Side-chain changes in a minibinder against a PqqD family protein

The target is a PqqD family protein from an Actinomycetes bacterium, and the sequence used here may be a single domain of it. The site is a surface of strands with neighbouring loops and a short helical stretch. All structures and effects on binding described here come from computation rather than measurement.

The target sequence is: MEYRLRQSDLSIERLDGEIIAIDFLSGKYGSFIGPSADVLWLVQLGVPRKNWVKLLEDSFVSLPGSEELESDVDAFLQSMADLGIIEPAGELDGMVDSLPADYVRGIWTPPVYAIEDDLVDLLVIDPIHDTSDDGWPQAAPQ

The starting binder, 63 residues long, is: QNDYGYLTDEEYEELKSIAFLEVRRIRREYRASSDPEEKQELKREAAEVIREFGEVYKAYQAQ

The two are predicted to dock like this:
Amino acid sequence: MEYRLRQSDLSIERLDGEIIAIDFLSGKYGSFIGPSADVLWLVQLGVPRKNWVKLLEDSFVSLPGSEELESDVDAFLQSMADLGIIEPAGELDGMVDSLPADYVRGIWTPPVYAIEDDLVDLLVIDPIHDTSDDGWPQAAPQ
Amino acid sequence: QNDYGYLTDEEYEELKSIAFLEVRRIRREYRASSDPEEKQELKREAAEVIREFGEVYKAYQAQ
């Protein structure tokens, strides 16, 4: 499935291998570092998924097997869709020569790891501390 | 209203860059801090930056 960024009430910017996203619909923000930033950047530019593997191979020291890579990417994209940051798209025609050279890449790691920490902070910005007085524990799901 | 008047694309991008750099700085300081009071103040600061840029975003989108 192809995805695009939600077209309204969402603003993102890439800063040195990190994407910051501000979601004005929910009043929250998120931070995406490393593999998750690269995938969101490809989504932002509308690069067809069939072209992602080559770009990732050329940029990371090594990738997992194709089934594991696809699973990692699909899980991350599903998480972004569940958060309303991306939505299904039709055919895409974006093209890039390479991923940005704005941080040093190593061995691929699942994007979910970085997203879980940032998504918890995004989902509960200020409200965690504003509501923790009430004693409700906040799980770190995802 | 209460708006920034007409924002050129260049003016908007500059304000956006400033806001996003501030959010990144605050986030880095938040993650590096072990002081609960400092962390709480950083969260309040981030919320303020986001609210202020939210007004810029709305004004630019509406023009």

The binder meets the site with two helices. Each candidate is made from the reference, the best design up to that point, and compared with it. Changes are always made in the binder.

The first candidate changes Phe20 to Ile, Arg24 to Met and Arg27 to Tyr, all in the first helix. Phe20 lies across the target's Ser11, Ile12, Glu13, Ile20 and Ile22. Arg24 hydrogen-bonds to the backbone of target Leu15 and pairs with Asp16, while Arg27 forms salt bridges with target Glu18 and Asp118. Put simply, the binder is predicted to stick much less tightly. In a shifted pose, the new side chains still pack, Tyr27 against target Tyr29, Ser31 and Leu119, but the arginines' salt bridges are gone. Lost charge pairing is a plausible cause, though no single change can be blamed.

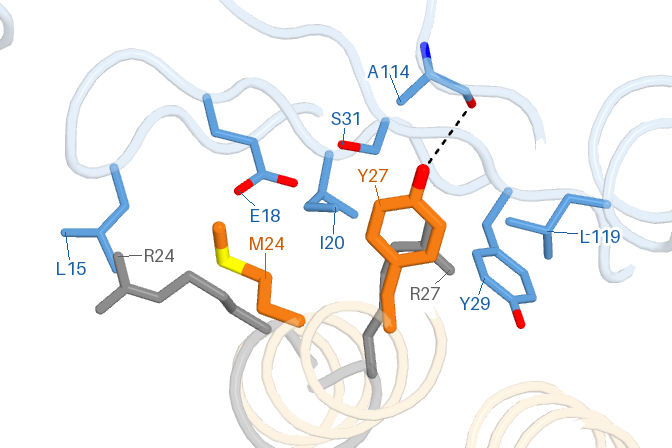
Arg27 to Tyr and Arg24 to Met near target Leu15, Glu18, Ile20 and Tyr29, with old side chains gray, new ones orange and target residues blue. Here and below, any dashes link polar atoms that lie close in one sampled model; the text follows the consensus of the predictions, so the two can differ.

The next candidate changes Tyr57 to Phe in the second helix. The tyrosine rests on the target's Asp9, Ser11 and Phe24 and hydrogen-bonds to the Asp9 backbone. Against the reference, the variant is expected to bind more weakly. The pose moves, and the ring keeps target Ser11 and Phe24 but loses Asp9. Since only a hydroxyl is removed, its hydrogen bond probably helps to locate this helix.

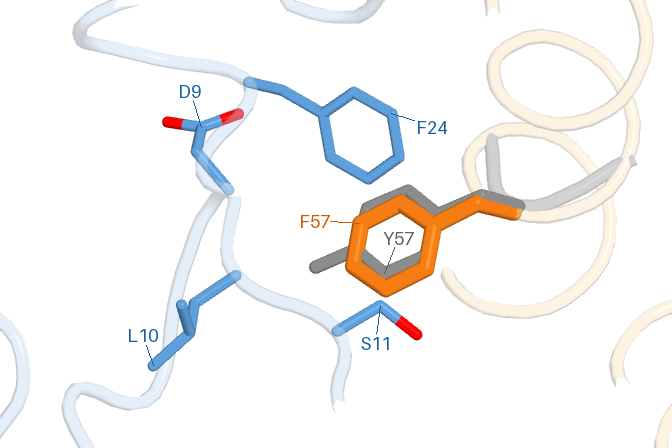
Tyr57 to Phe beside target Asp9, Ser11 and Phe24, with the old binder laid onto the new pose.

Another changes Lys16 to Tyr. This first-helix lysine hydrogen-bonds to the backbone of target Ile12 and forms a salt bridge with target Glu13. In brief, the predicted result is far worse. No reliable pose emerges, so the new contacts are unknown. A neutral ring presumably cannot replace a flexible, positive side chain next to a glutamate.

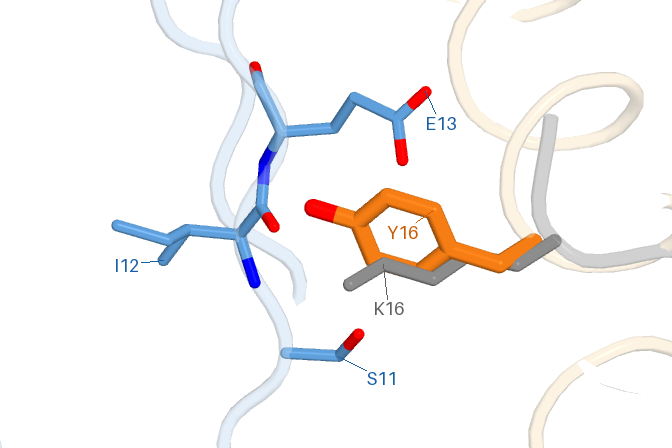
Lys16 to Tyr, laid onto the earlier pose, near target Ser11, Ile12 and Glu13.

Leu21 to Met and Lys43 to Phe come together, one in each helix. Leu21 touches the target's Leu15, and Lys43 its Ile125. Introduced into this binder, the pair is a large predicted setback. The complex cannot be modelled with confidence, and the old contacts do not explain the loss.

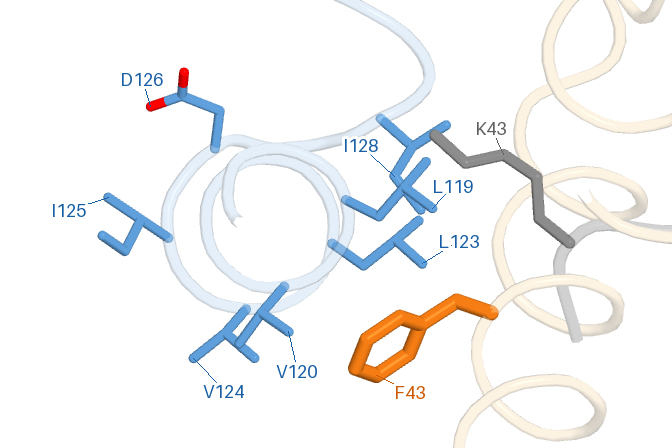
Lys43 to Phe with target Leu119, Leu123, Val124 and Ile125.

The following candidate changes Arg31 to Phe and Tyr57 to Pro. Arg31 pairs with target Asp118, and Tyr57 holds the Asp9 backbone as before. Together they make the binder stick far less tightly in the prediction, and its placement becomes uncertain. Proline lacks the ring and hydroxyl and tends to break helices, while phenylalanine cannot form a salt bridge, so either may contribute.

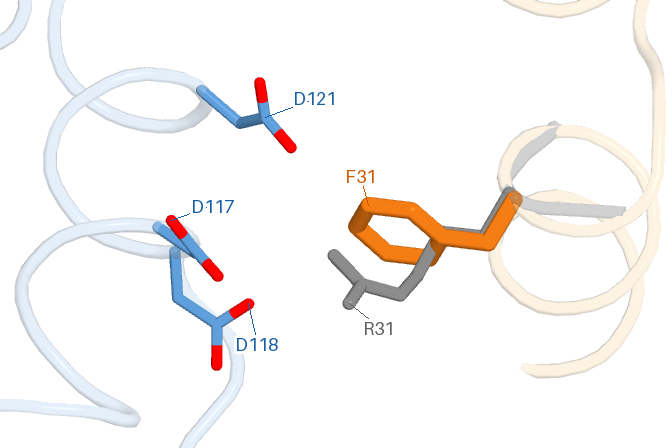
Arg31 to Phe, laid onto the earlier pose, near target Asp117, Asp118 and Asp121.

Next are Tyr12 to His, Lys16 to Ile and Ala47 to Val. Tyr12 only grazes target Ser11, Lys16 engages target Ile12 and Glu13, and Ala47 has no consistent partner. Of variant and reference, the variant is computed to bind much more weakly. It finds no dependable pose. Losing the lysine could be enough, as it was with tyrosine, but the other changes may add to the effect.

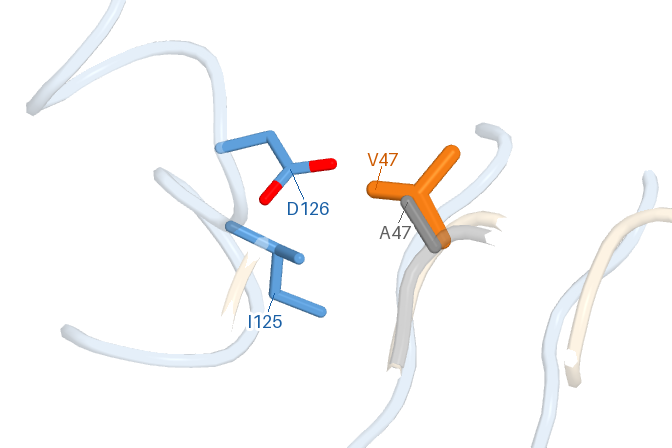
Ala47 to Val, laid onto the earlier pose, with target Ile125 and Asp126.

A further candidate combines Leu21 to Lys, Arg31 to Lys and Phe53 to Tyr. The old residues contact the target's Leu15, Asp118 and Phe24, respectively. In a word, the prediction is better, and this candidate becomes the reference. As the pose adjusts, Lys21 still packs on target Leu15 and Lys31 pairs with Glu116. Tyr53, in the second helix, hydrogen-bonds to target Ser11 and packs against Ile22 as well as Phe24. A ring with a polar tip seems suited to a hydrophobic patch bordered by serine, although the gain belongs to the three changes jointly.

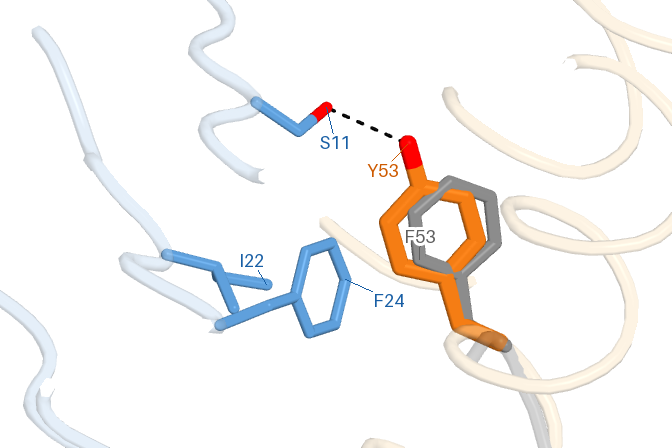
Phe53 to Tyr among target Ser11, Ile22 and Phe24, with the old binder laid onto the new pose.

On this background come Phe20 to Thr, Arg24 to Phe and Lys43 to Tyr. Phe20 covers the target strands, Arg24 holds target Leu15 and Asp16, and Lys43 lies on target Leu122 and Ile125. The combination is a major setback for predicted binding. The binder shifts: Thr20 hydrogen-bonds to target Ser11, Phe24 spreads over target Leu15 and its neighbours, and Tyr43 reaches target Trp136. These contacts apparently cannot make up for the lost Asp16 salt bridge, the reduced cover at position 20 and the release of target Ile12 by Lys16.

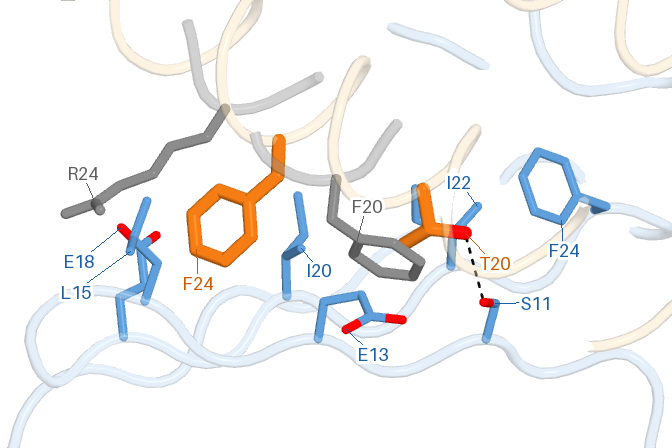
Phe20 to Thr and Arg24 to Phe with target Ser11, Glu13, Leu15, Ile20 and Ile22.

Arg24 to Glu is then made alone. The arginine packs on the target's Leu15 and Ile20, bonds to the Leu15 backbone and pairs with Asp16. Simply stated, the binder is predicted to hold on much less tightly. No credible pose is found, probably because the new negative charge faces target Asp16 and Glu18.

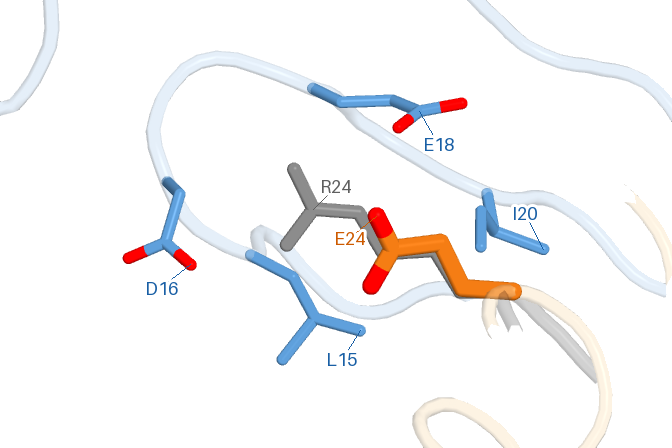
Arg24 to Glu, laid onto the earlier pose, near target Leu15, Asp16, Glu18 and Ile20.

The next set is Phe20 to Val, Val23 to Leu and Tyr53 to Phe. Phe20 sits on target Ile20 and Ile22, Val23 touches target Tyr29, and Tyr53 bonds to target Ser11. Beside the reference, this variant is expected to bind far more weakly. Its pose is unresolved. It gives up both a large ring and a hydroxyl, and leucine may crowd its neighbours, but these effects cannot be separated.

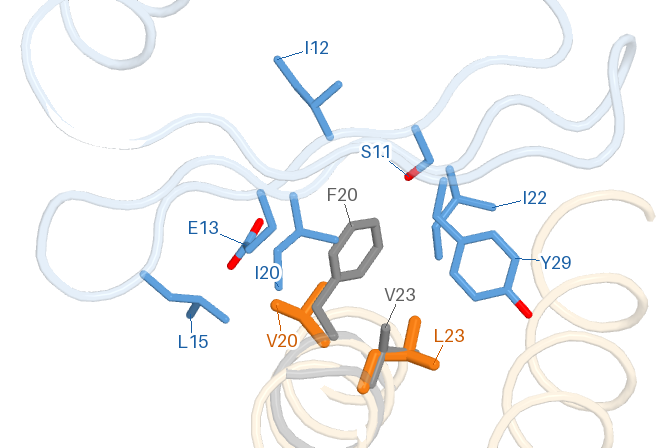
Phe20 to Val and Val23 to Leu, laid onto the earlier pose, with target Ile20, Ile22 and Tyr29.

Phe20 to Ile, Ala47 to Val and Tyr53 to His follow. Phe20 and Tyr53 both rest on target Ser11 and Ile22, whereas Ala47 makes no lasting contact. The computed verdict is much worse. Again the binder has no convincing placement, perhaps because two smaller side chains leave the hydrophobic strand surface poorly covered.

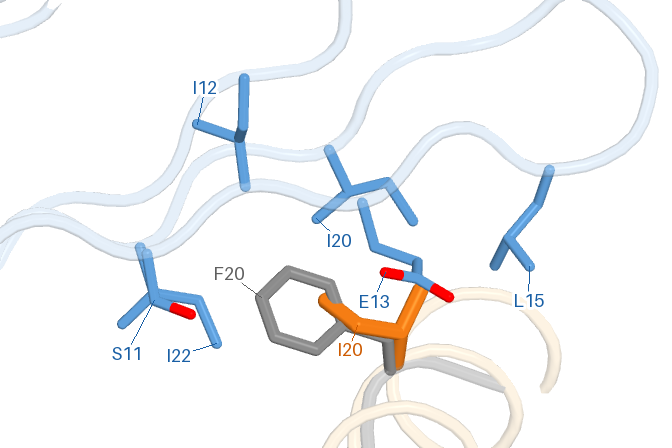
Phe20 to Ile, laid onto the earlier pose, with target Ser11, Ile12, Ile20 and Ile22.

The next candidate changes Ala46 to Ile in the second helix, where the alanine touches target Leu122. Introduced into this binder, it improves predicted binding and is kept in the new reference. With a shift of pose, Ile46 packs on target Tyr29 and the binder's Ile50 gains target Leu119. The larger side chain probably fills hydrophobic space better, outweighing the loss of a salt bridge between Arg27 and target Glu18.

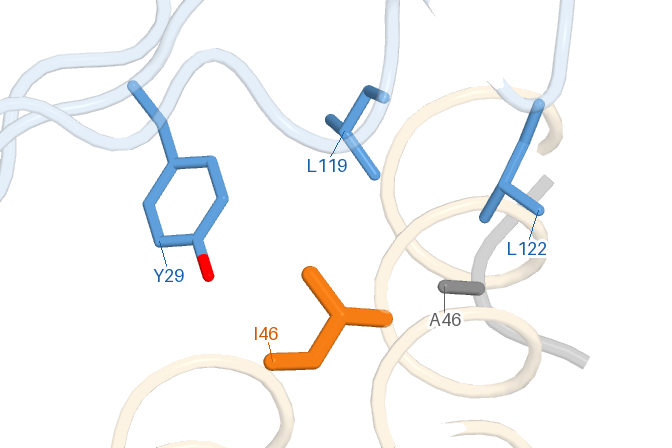
Ala46 to Ile with target Tyr29, Leu119 and Leu122.

Arg24 to Gln comes next. Here the arginine lies along the target's Leu15, Glu18 and Ile20, retaining its backbone hydrogen bond and its pairing with Asp16. The change makes the binder stick far less tightly in the model. No trustworthy pose results. Glutamine is polar but shorter and uncharged, which suggests that avoiding repulsion is insufficient and that arginine's charge and reach matter.

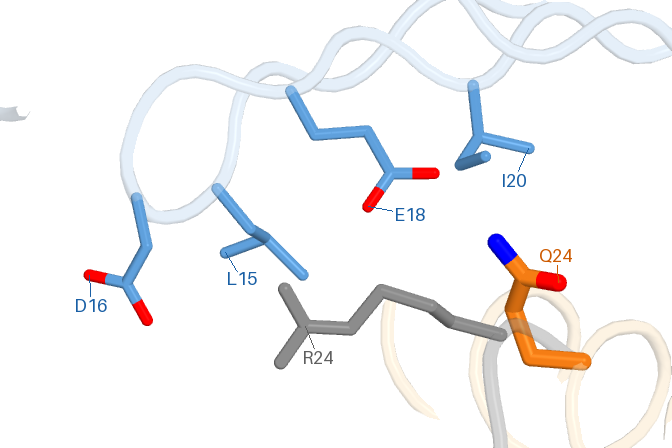
Arg24 to Gln with target Leu15, Asp16, Glu18 and Ile20.

Another candidate changes Arg44 to Ile, at a second-helix position that only brushes target Leu122. Variant and reference are predicted to bind about equally, so the reference stays. Isoleucine is just as marginal a contact. In the shifted pose, Arg24 trades its backbone hydrogen bond for a salt bridge with target Glu18, hinting that this bond is replaceable.

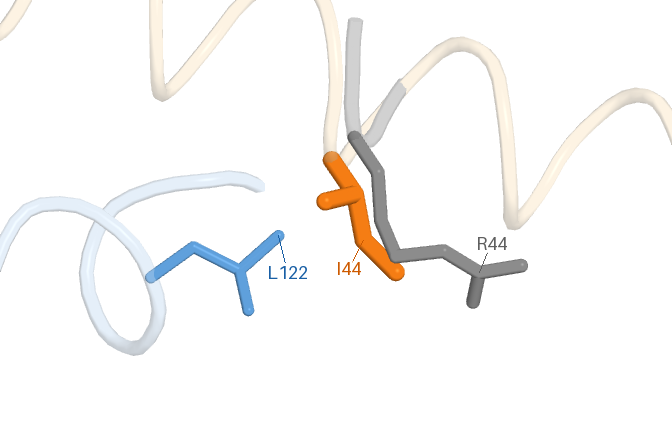
Arg44 to Ile beside target Leu122.

Ser34 to Asp alters the loop between the helices, where the serine has no regular contact with the target. In a word, the predicted effect is neutral, and the change is not retained. Although the pose moves, aspartate also finds no partner, so its charge is probably too distant to matter.

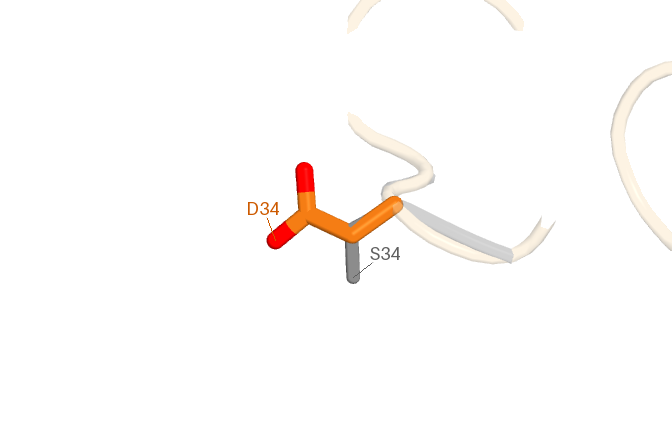
Ser34 to Asp, with the old binder laid onto the new pose and no target residue close enough to draw.

Glu45 to Gln and Lys58 to His both lie in the second helix, and neither old residue touches the target consistently. The pair is an improvement for predicted binding and is carried forward. Gln45 remains out of contact, while His58 hydrogen-bonds to target Asp9 and packs on target Phe24. Histidine's polar ring is the likelier source of the gain, though removing a negative charge near an acidic target could also help.

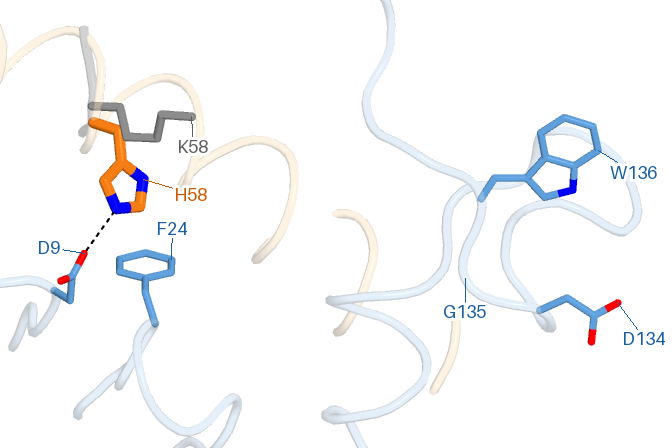
Lys58 to His with target Asp9, Phe24 and Trp136.

Arg24 to Tyr is combined with Tyr53 to Leu. Arg24 now pairs with target Asp16 and Glu18, and Tyr53 contacts target Ser11, Ile22 and Phe24. Put simply, the binder is expected to stick much less tightly. In an altered pose, Tyr24 hydrogen-bonds to the target backbone at Glu13, Leu15 and Glu18, while Leu53 keeps only target Phe24. The new bonds seem unable to offset the lost salt bridges and reduced packing.

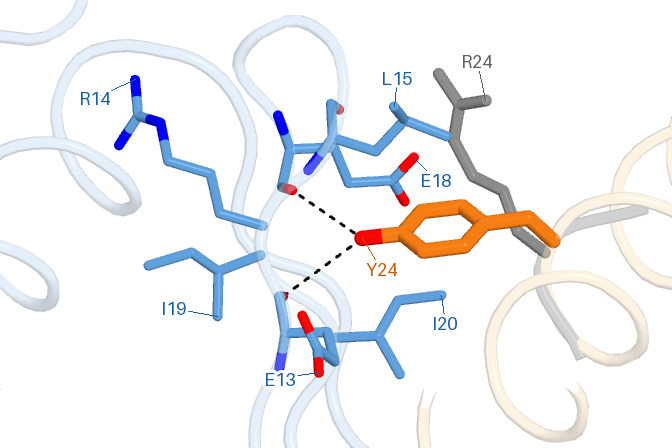
Arg24 to Tyr near target Glu13, Leu15, Glu18 and Ile20, with the old binder laid onto the new pose.

The best design overall therefore carries Lys21, Lys31, Gln45, Ile46, Tyr53 and His58. It has a confidently modelled interface and is predicted to bind far better than the start.

Its sequence is: QNDYGYLTDEEYEELKSIAFKEVRRIRREYKASSDPEEKQELKRQIAEVIREYGEVYHAYQAQ

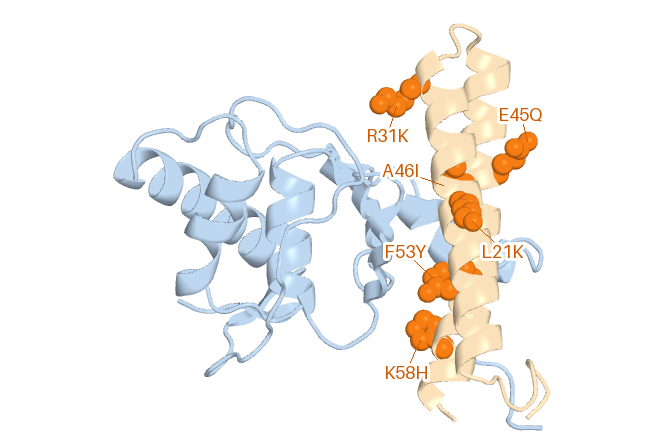
The final complex, with the target pale blue, the binder pale orange and side chains that differ from the start as orange spheres.

The predictions favor a hydrophobic centre with positive charge along its edge. In the binder, Phe20 covers target Ile20 and Ile22, while Val23, Ile46 and Ile50 gather around target Tyr29. Rings with polar groups are favored near target Phe24, where Tyr53 bonds to target Ser11, and Tyr57 and His58 to target Asp9. Lys16 serves target Ile12 and Glu13, and Arg24 serves target Asp16 and Glu18, with Arg27, Arg28 and Lys43 meeting further acidic residues. The predictions argue most clearly against replacing Arg24 or Lys16 with neutral or acidic residues and against removing the Tyr57 hydroxyl. Smaller side chains at positions 20 and 53 also fare poorly, though only ever tested alongside other changes, whereas the peripheral positions 34 and 44 tolerate the changes tried.